Side-chain replacements in a minibinder against ATP synthase subunit delta

The target was ATP synthase subunit delta from Saprospirales.

Target sequence: MSSKRIASRYAKSLIDLAVEQDKLPTILVDFEQLKEAFKNRDLYLMARSPIIKVDQKMDVFKALFAGKVDALTLTFIEVLTHKGRENILPEVVKEFFNQYNKKMGILSVKMTTAVPADEAILASAKAKILSSGISATQVDIRNIVNPDILGGFQLEYDGKVYDASVATHLRNLKQNLRK

Starting minibinder, 75 residues: MTEEEFIQALLYFIILILEYEDDGYVSKKVIRFLKKEFKEFKKLVKEYAKDKSEENQKAAKKQYKKLKKFFKALQ

Here is the predicted structure of the unmutated complex.
């Protein structure tokens, strides 16, 4: 809770400055790189480590990002690291995209299916969601494959979950039969 | 100082103000003062970006040094 609030404030400050400096597209590209980098477990754990020295963390961040990201992005990482806030960098990246998407009217939707959804299914889902009276102007669907749902789909967006999976339907039928 | 260095300094001061605000170590009156001085620095950086005269650079650099000195005194 407290770390999410702090991460949100840092993300907002960077976005606001980037907008004022006409650098938001550049910073977006850089934050895509940060998002991908923090999928690496060793980097994620290094950032969160209370034992690794600030200079060592800084060396790693510079090795990964110097010359690869804009100077403003690198300064952001460096200042947070010197202030001992590098441990929340993954959450800052998450908050950056949440706030960016909201600013641009982009609704991020997670769609879970038993098998990979084809383009026709994804396009149909996007159209259905947009036509449902939401305020967003664009939908970005991330398809996650989970065979355990057996079929159908699950949608997660805007903090809500809609579950139309076969697994849930069968569970409801089983529950009704047992009473 | 270049325009890019001034922009990096803007980010640096934003983060420091946020840290002191979250910390609760300094009073809200001091935070308001820092935010006011930062707003003046941002204005001067913007003026230098529009007109890269020596006068505008010196004005922005003077305000930069004032903020650095004030933050150093808070340590």
């Amino acid at each position: 809770m407290s770390s999410k609030r702090i991460a949100s404030r840092y993300a907002k400050s960077l976005i606001d400055l980037a907008v004022e400096q006409d650098k938001l597209p550049t910073i977006l590209v850089d934050f895509e790189q940060l998002k991908e980098a923090f999928k690496n477990r060793d980097l994620y754990l290094m950032a969160r480590s209370p034992i690794i020295k600030v200079d060592q963390k800084m060396d790693v961040f510079k090795a990964l990002f110097a010359g690869k990201v804009d100077a403003l992005t690198l300064t952001f990482i460096e200042v947070l690291t010197h202030k001992g806030r590098e441990n929340i960098l993954p959450e800052v990246v998450k908050e950056f995209f949440n706030q960016y998407n909201k600013k641009m009217g982009i609704l991020s939707v997670k769609m879970t299916t038993a098998v990979p959804a084809d383009e026709a299914i994804l396009a149909s889902a996007k159209a259905k969601i947009l036509s449902s009276g939401i305020s967003a102007t664009q939908v970005d669907i991330r398809n996650i494959v989970n065979p355990d749902i057996l079929g159908g789909f699950q949608l997660e967006y805007d903090g809500k979950v809609y579950d139309a999976s076969v697994a849930t339907h069968l569970r409801n039928l089983k529950q009704n039969l047992r009473k | 100082m270049t325009e890019e260095e001034f922009i990096q300094a803007l980010l640096y001061f934003i983060i420091l103000i946020l840290e002191y605000e979250d910390d609760g170590y300094v009073s809200k009156k001091v935070i308001r003062f820092l935010k006011k001085e930062f707003k003046e620095f941002k204005k001067l950086v913007k003026e230098y970006a529009k007109d890269k005269s020596e006068e505008n650079q010196k004005a922005a650099k003077k305000q930069y040094k004032k903020l650095k000195k004030f933050f150093k005194a808070l340590q």

All structures and binding effects described here were computed, and confirming them would take experiments.

Round 1 combined I7L and D22E in the binder's first helix and ranked about level with the parent, the starting design. Binder I7 had rested against target Q21 and L72, whereas leucine reached only Q21. The longer E22 kept the salt bridges of D22 to target R5 and R9 and added packing against M1 and R9. Contacts elsewhere came and went, perhaps cancelling out, and neither replacement was kept.

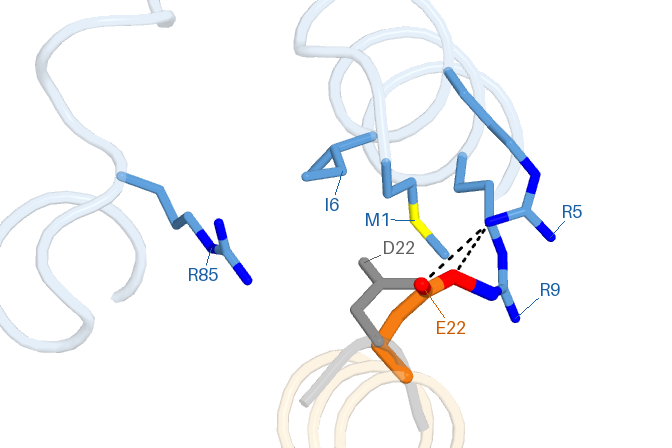
Binder D22E near target M1, R5 and R9, with the old side chain in gray, the new one in orange and target residues in blue. These views use one predicted model apiece and draw its polar contacts as dashes; a bond that most other predictions lack is treated as absent in the text.

Round 2 shortened a first-helix acid with E21D, and the modelled interface was essentially as good as before. Aspartate paired with target R9 just as glutamate had, suggesting that the flexible arginine could accommodate either length. The parent was retained.

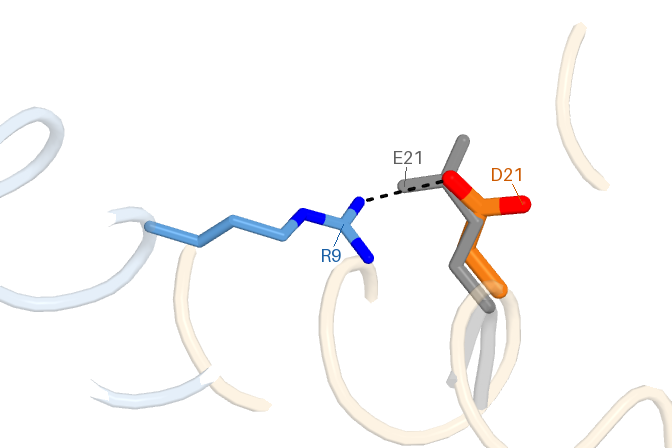
Binder E21D beside target R9.

In round 3, L16H scored below the parent and was dropped. Binder L16, on the first helix, had lain against target K83, whose long hydrocarbon stem can suit a leucine. The variant could not be placed reliably on the target, so poorer packing by histidine was only a possible explanation.

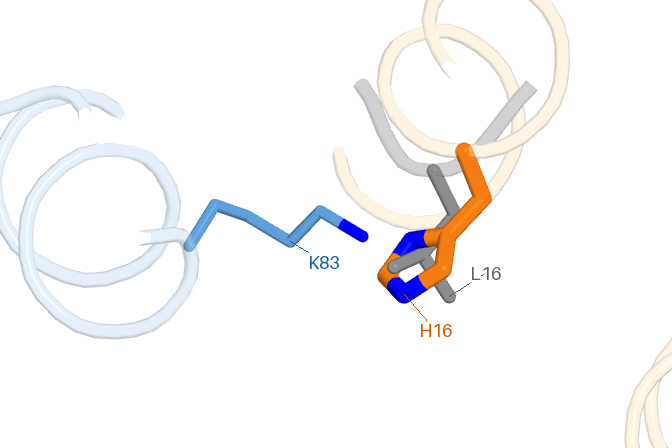
Binder L16H beside target K83.

Round 4 tried I7M, which made little difference to the ranking. Methionine touched target Q21 and L72, as the binder's isoleucine had, so this site appeared to accept more than one hydrophobic shape. The parent kept I7.

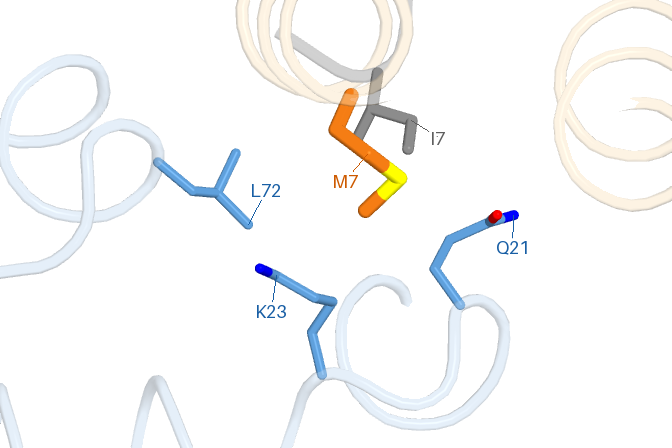
Binder I7M with target Q21, K23 and L72.

Round 5 paired L16D with D22N and scored about the same as the parent. Binder position 16 exchanged packing against target K83 for a salt bridge with it. Position 22 lost its salt bridges to target R5 and R9, and the neutral asparagine instead hydrogen-bonded to R9 and touched M1. Gains and losses may have balanced, and the pair was not carried forward.

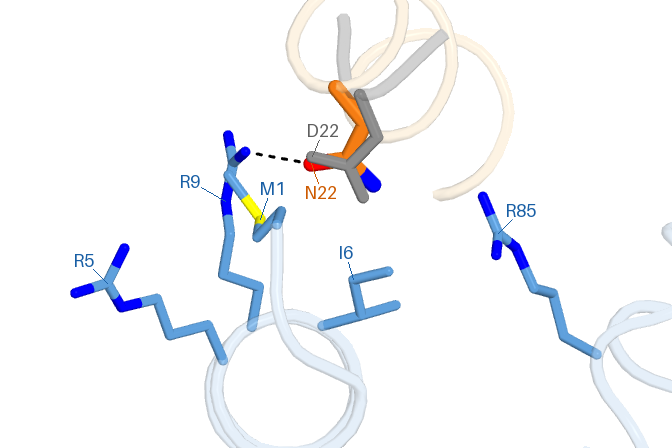
Binder D22N among target M1, R5, R9 and R85.

Round 6 made K42R in the second helix, a replacement expected neither to help nor to hurt. Lysine and arginine each formed a salt bridge with target E20, and the larger charged group apparently added little. The binder kept K42.

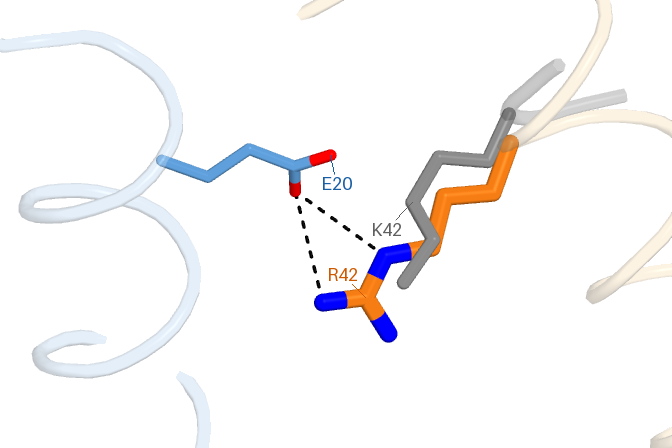
Binder K42R opposite target E20.

With L18K in round 7, the modelled interface deteriorated. Binder L18, in the first helix, had packed against target R9 and Y10. No dependable arrangement emerged for the variant, but a charged amine would plausibly be a poor substitute for a hydrophobic group beside the positive R9. The parent stood.

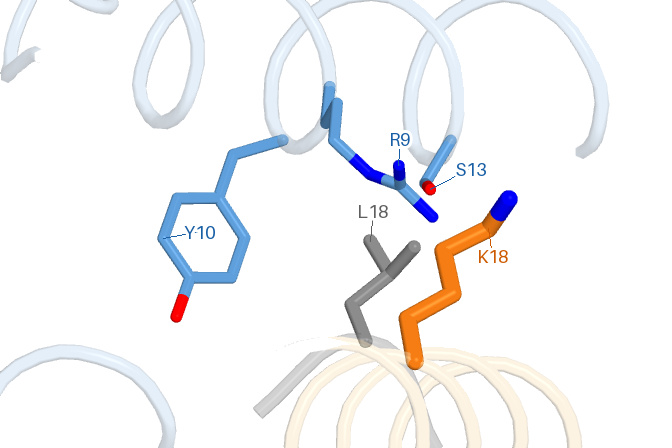
Binder L18K with target R9, Y10 and S13.

Round 8 introduced I15F, which was predicted to destabilize the complex. From the middle of the first helix, binder I15 had fitted against a hydrophobic patch of target F76, V79 and L80. Phenylalanine is also hydrophobic, so its size or rigid shape may have been the difficulty, although its placement was too uncertain to show a clash. It was discarded.

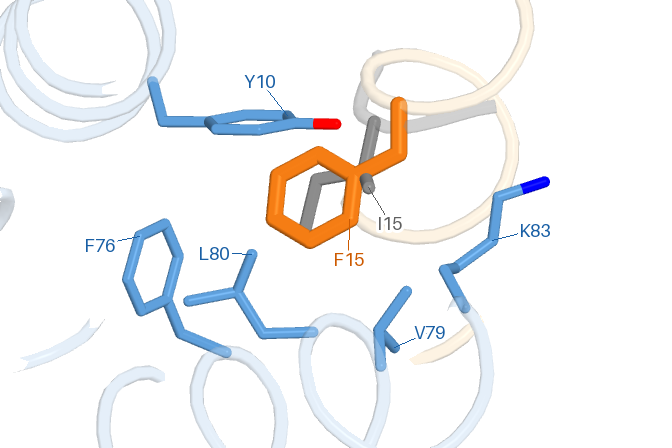
Binder I15F with target Y10, F76, V79 and L80.

Round 9 brought L16F and K42E together, and the pair ranked worse than the parent. Binder L16 had contacted target K83, and binder K42 had paired with target E20. Reversing that charge could have turned attraction into repulsion, or the aromatic ring could have fitted badly at position 16. With no trustworthy model of the new contacts and no separate test, neither replacement could be singled out, and both were dropped.

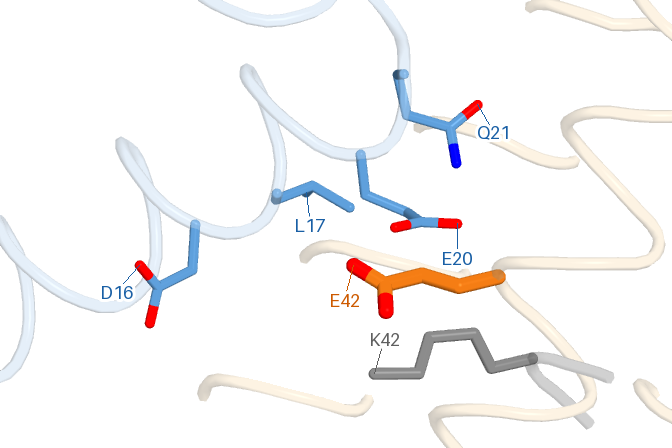
Binder K42E near target D16, L17, E20 and Q21.

Round 10, combining I15R and E21D, scored far below the parent and was rejected. The variant's binding geometry remained unresolved. Because E21D alone had been neutral and had preserved the bridge to target R9, I15R was the likelier cause. It would have put a long, charged side chain where the binder's isoleucine had met target F76, V79 and L80, none of which could compensate a buried charge.

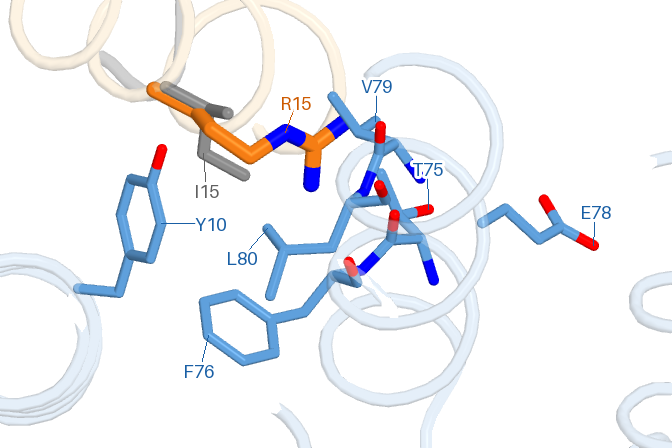
Binder I15R, overlaid on the parent's pose, with target Y10, F76, V79 and L80.

Round 11 placed A49Q in the second helix and ranked far better than the parent. Binder A49 had made no consistent contact with the target, while the longer glutamine hydrogen-bonded to target Q21. Binder I15 also picked up target Y10, but that contact had appeared in neutral rounds too. The new hydrogen bond, a further anchor for the second helix, was therefore the more convincing explanation. This variant became the parent.

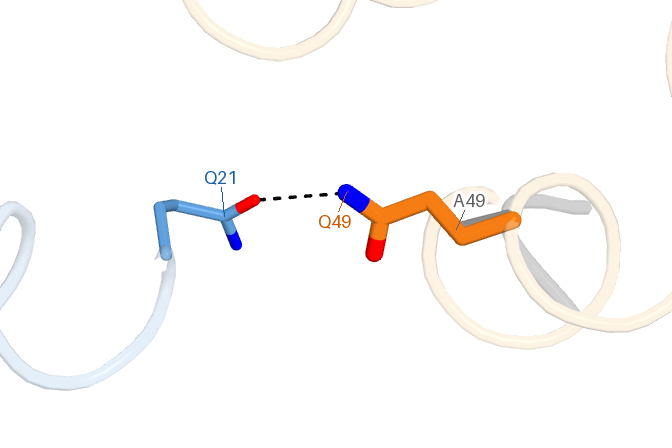
Binder A49Q beside target Q21.

Round 12 reversed a first-helix charge with E21R and scored roughly level with the new parent. The salt bridge from binder E21 to target R9 gave way to two positive groups lying close together. The contacts did not explain why this cost so little. The replacement was not kept.

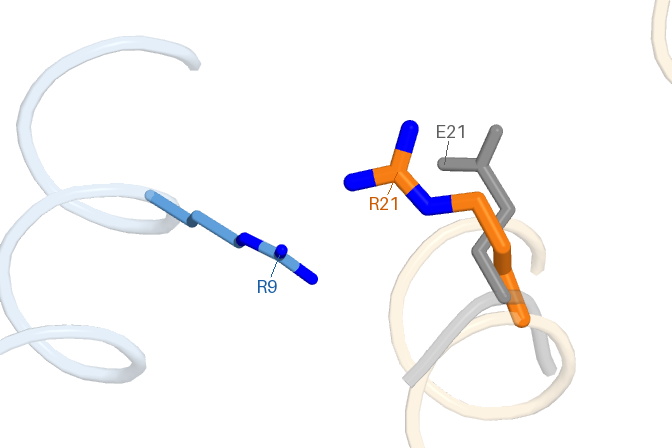
Binder E21R beside target R9.

In round 13, E21S likewise left the ranking about where it was. Serine only grazed target R9, with no salt bridge. Taken with the aspartate and arginine variants, this suggested that binder position 21 contributed little, perhaps because water screened its ion pair. The parent was unchanged.

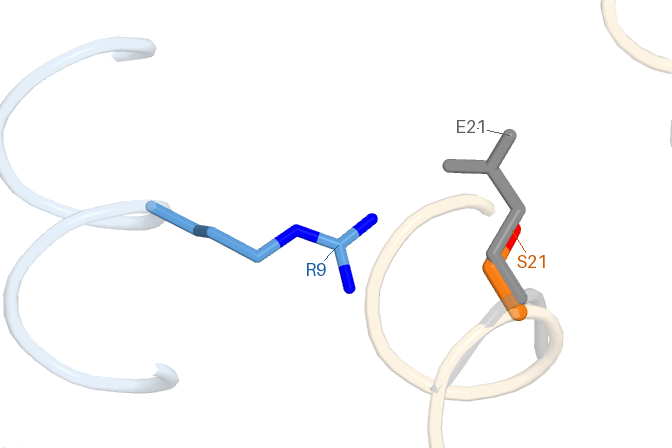
Binder E21S next to target R9.

Round 14 tested I14Q, which was expected to hurt binding. In the parent, this first-helix isoleucine only brushed target S13 and L17, whereas glutamine settled against S13 alone. The contacts offered no clear cause, though even light hydrophobic cover of L17 may have been useful. The binder retained I14.

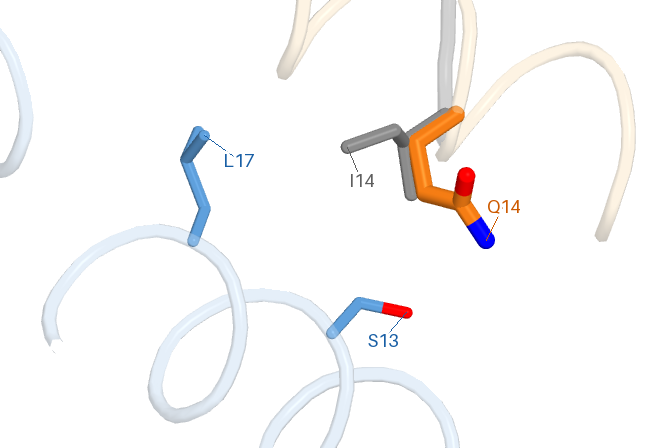
Binder I14Q with target S13 and L17.

Round 15 joined I7V and L18I, and the modelled interface improved. Both first-helix positions kept their partners, V7 meeting target Q21 and L72 and I18 meeting target R9 and Y10. Binder D22 traded its salt bridge with target R9 for one with R85 and gained contact with I6, while binder I15 lost target Y10. The altered shapes may have let the helix seat more favorably, but neither replacement was tested alone. Both joined A49Q in the parent.

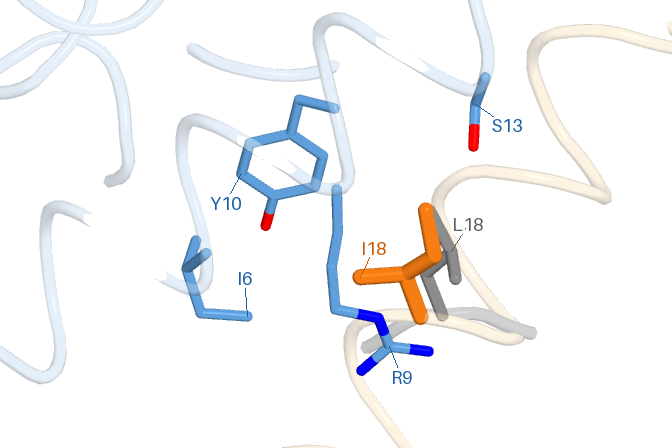
Binder L18I with target I6, R9, Y10 and S13.

Round 16 made E19S, which was predicted to stabilize the complex. Binder E19, on the first helix, had hydrogen-bonded to target Y10, packed against K83 and R85, and formed a salt bridge with R85. Serine kept the Y10 bond and the K83 contact but gave up R85. Binder I14, I15 and L16 gained packing against target S13, Y10 and V79 respectively, while binder Q8 and L11 lost target T75. The smaller side chain may have allowed the middle of the helix to lie closer to the target. It was carried forward.

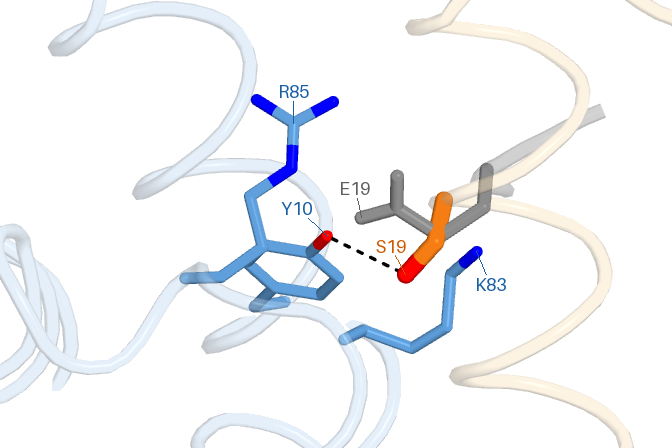
Binder E19S with target Y10, K83 and R85.

The best design overall carried I7V, L18I, E19S and A49Q. It ranked far better than the starting design, and its interface was predicted with confidence.

Final sequence: MTEEEFVQALLYFIILIISYEDDGYVSKKVIRFLKKEFKEFKKLVKEYQKDKSEENQKAAKKQYKKLKKFFKALQ

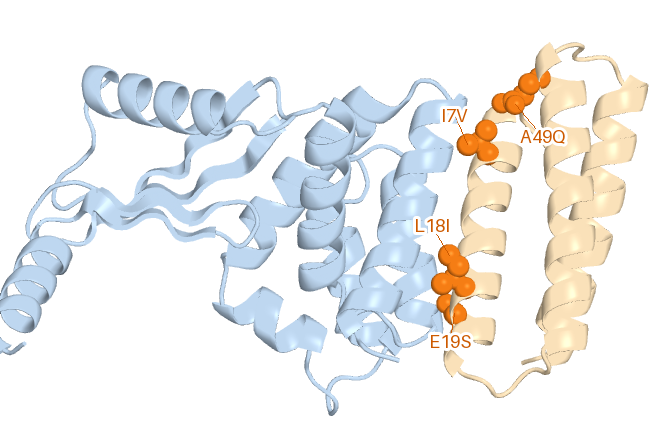
The whole final complex, with the target in pale blue, the binder in pale orange and side chains that differ from the start as orange spheres.

Against this target, the predictions favored a first helix with a largely aliphatic face. Binder L11 lay against target L14, L17, L72 and F76, and binder I15 against target Y10, F76, V79 and L80. Binder L10, Y12, I14 and L16 flanked them, although positions 10 to 12 were never varied. At the ends of this face, V7 and I18 were favored as a pair, and position 7 tolerated several hydrophobic side chains.

Among the polar positions, the predictions most clearly favored glutamine at binder position 49, within hydrogen-bonding reach of target Q21, followed by a small serine at binder position 19 that preserved the bond to target Y10. In the final model, binder D22 paired with target R85, binder D23 with target K83 and R85, and binder K42 with target E20. A modelled salt bridge was not proof of importance, however, since binder position 21 accepted acidic, basic and neutral residues alike.

The replacements to avoid, by these predictions, were a bulky aromatic or, most likely, arginine at binder position 15, lysine at 18, glutamine at 14, histidine at 16, and the combination of L16F with K42E.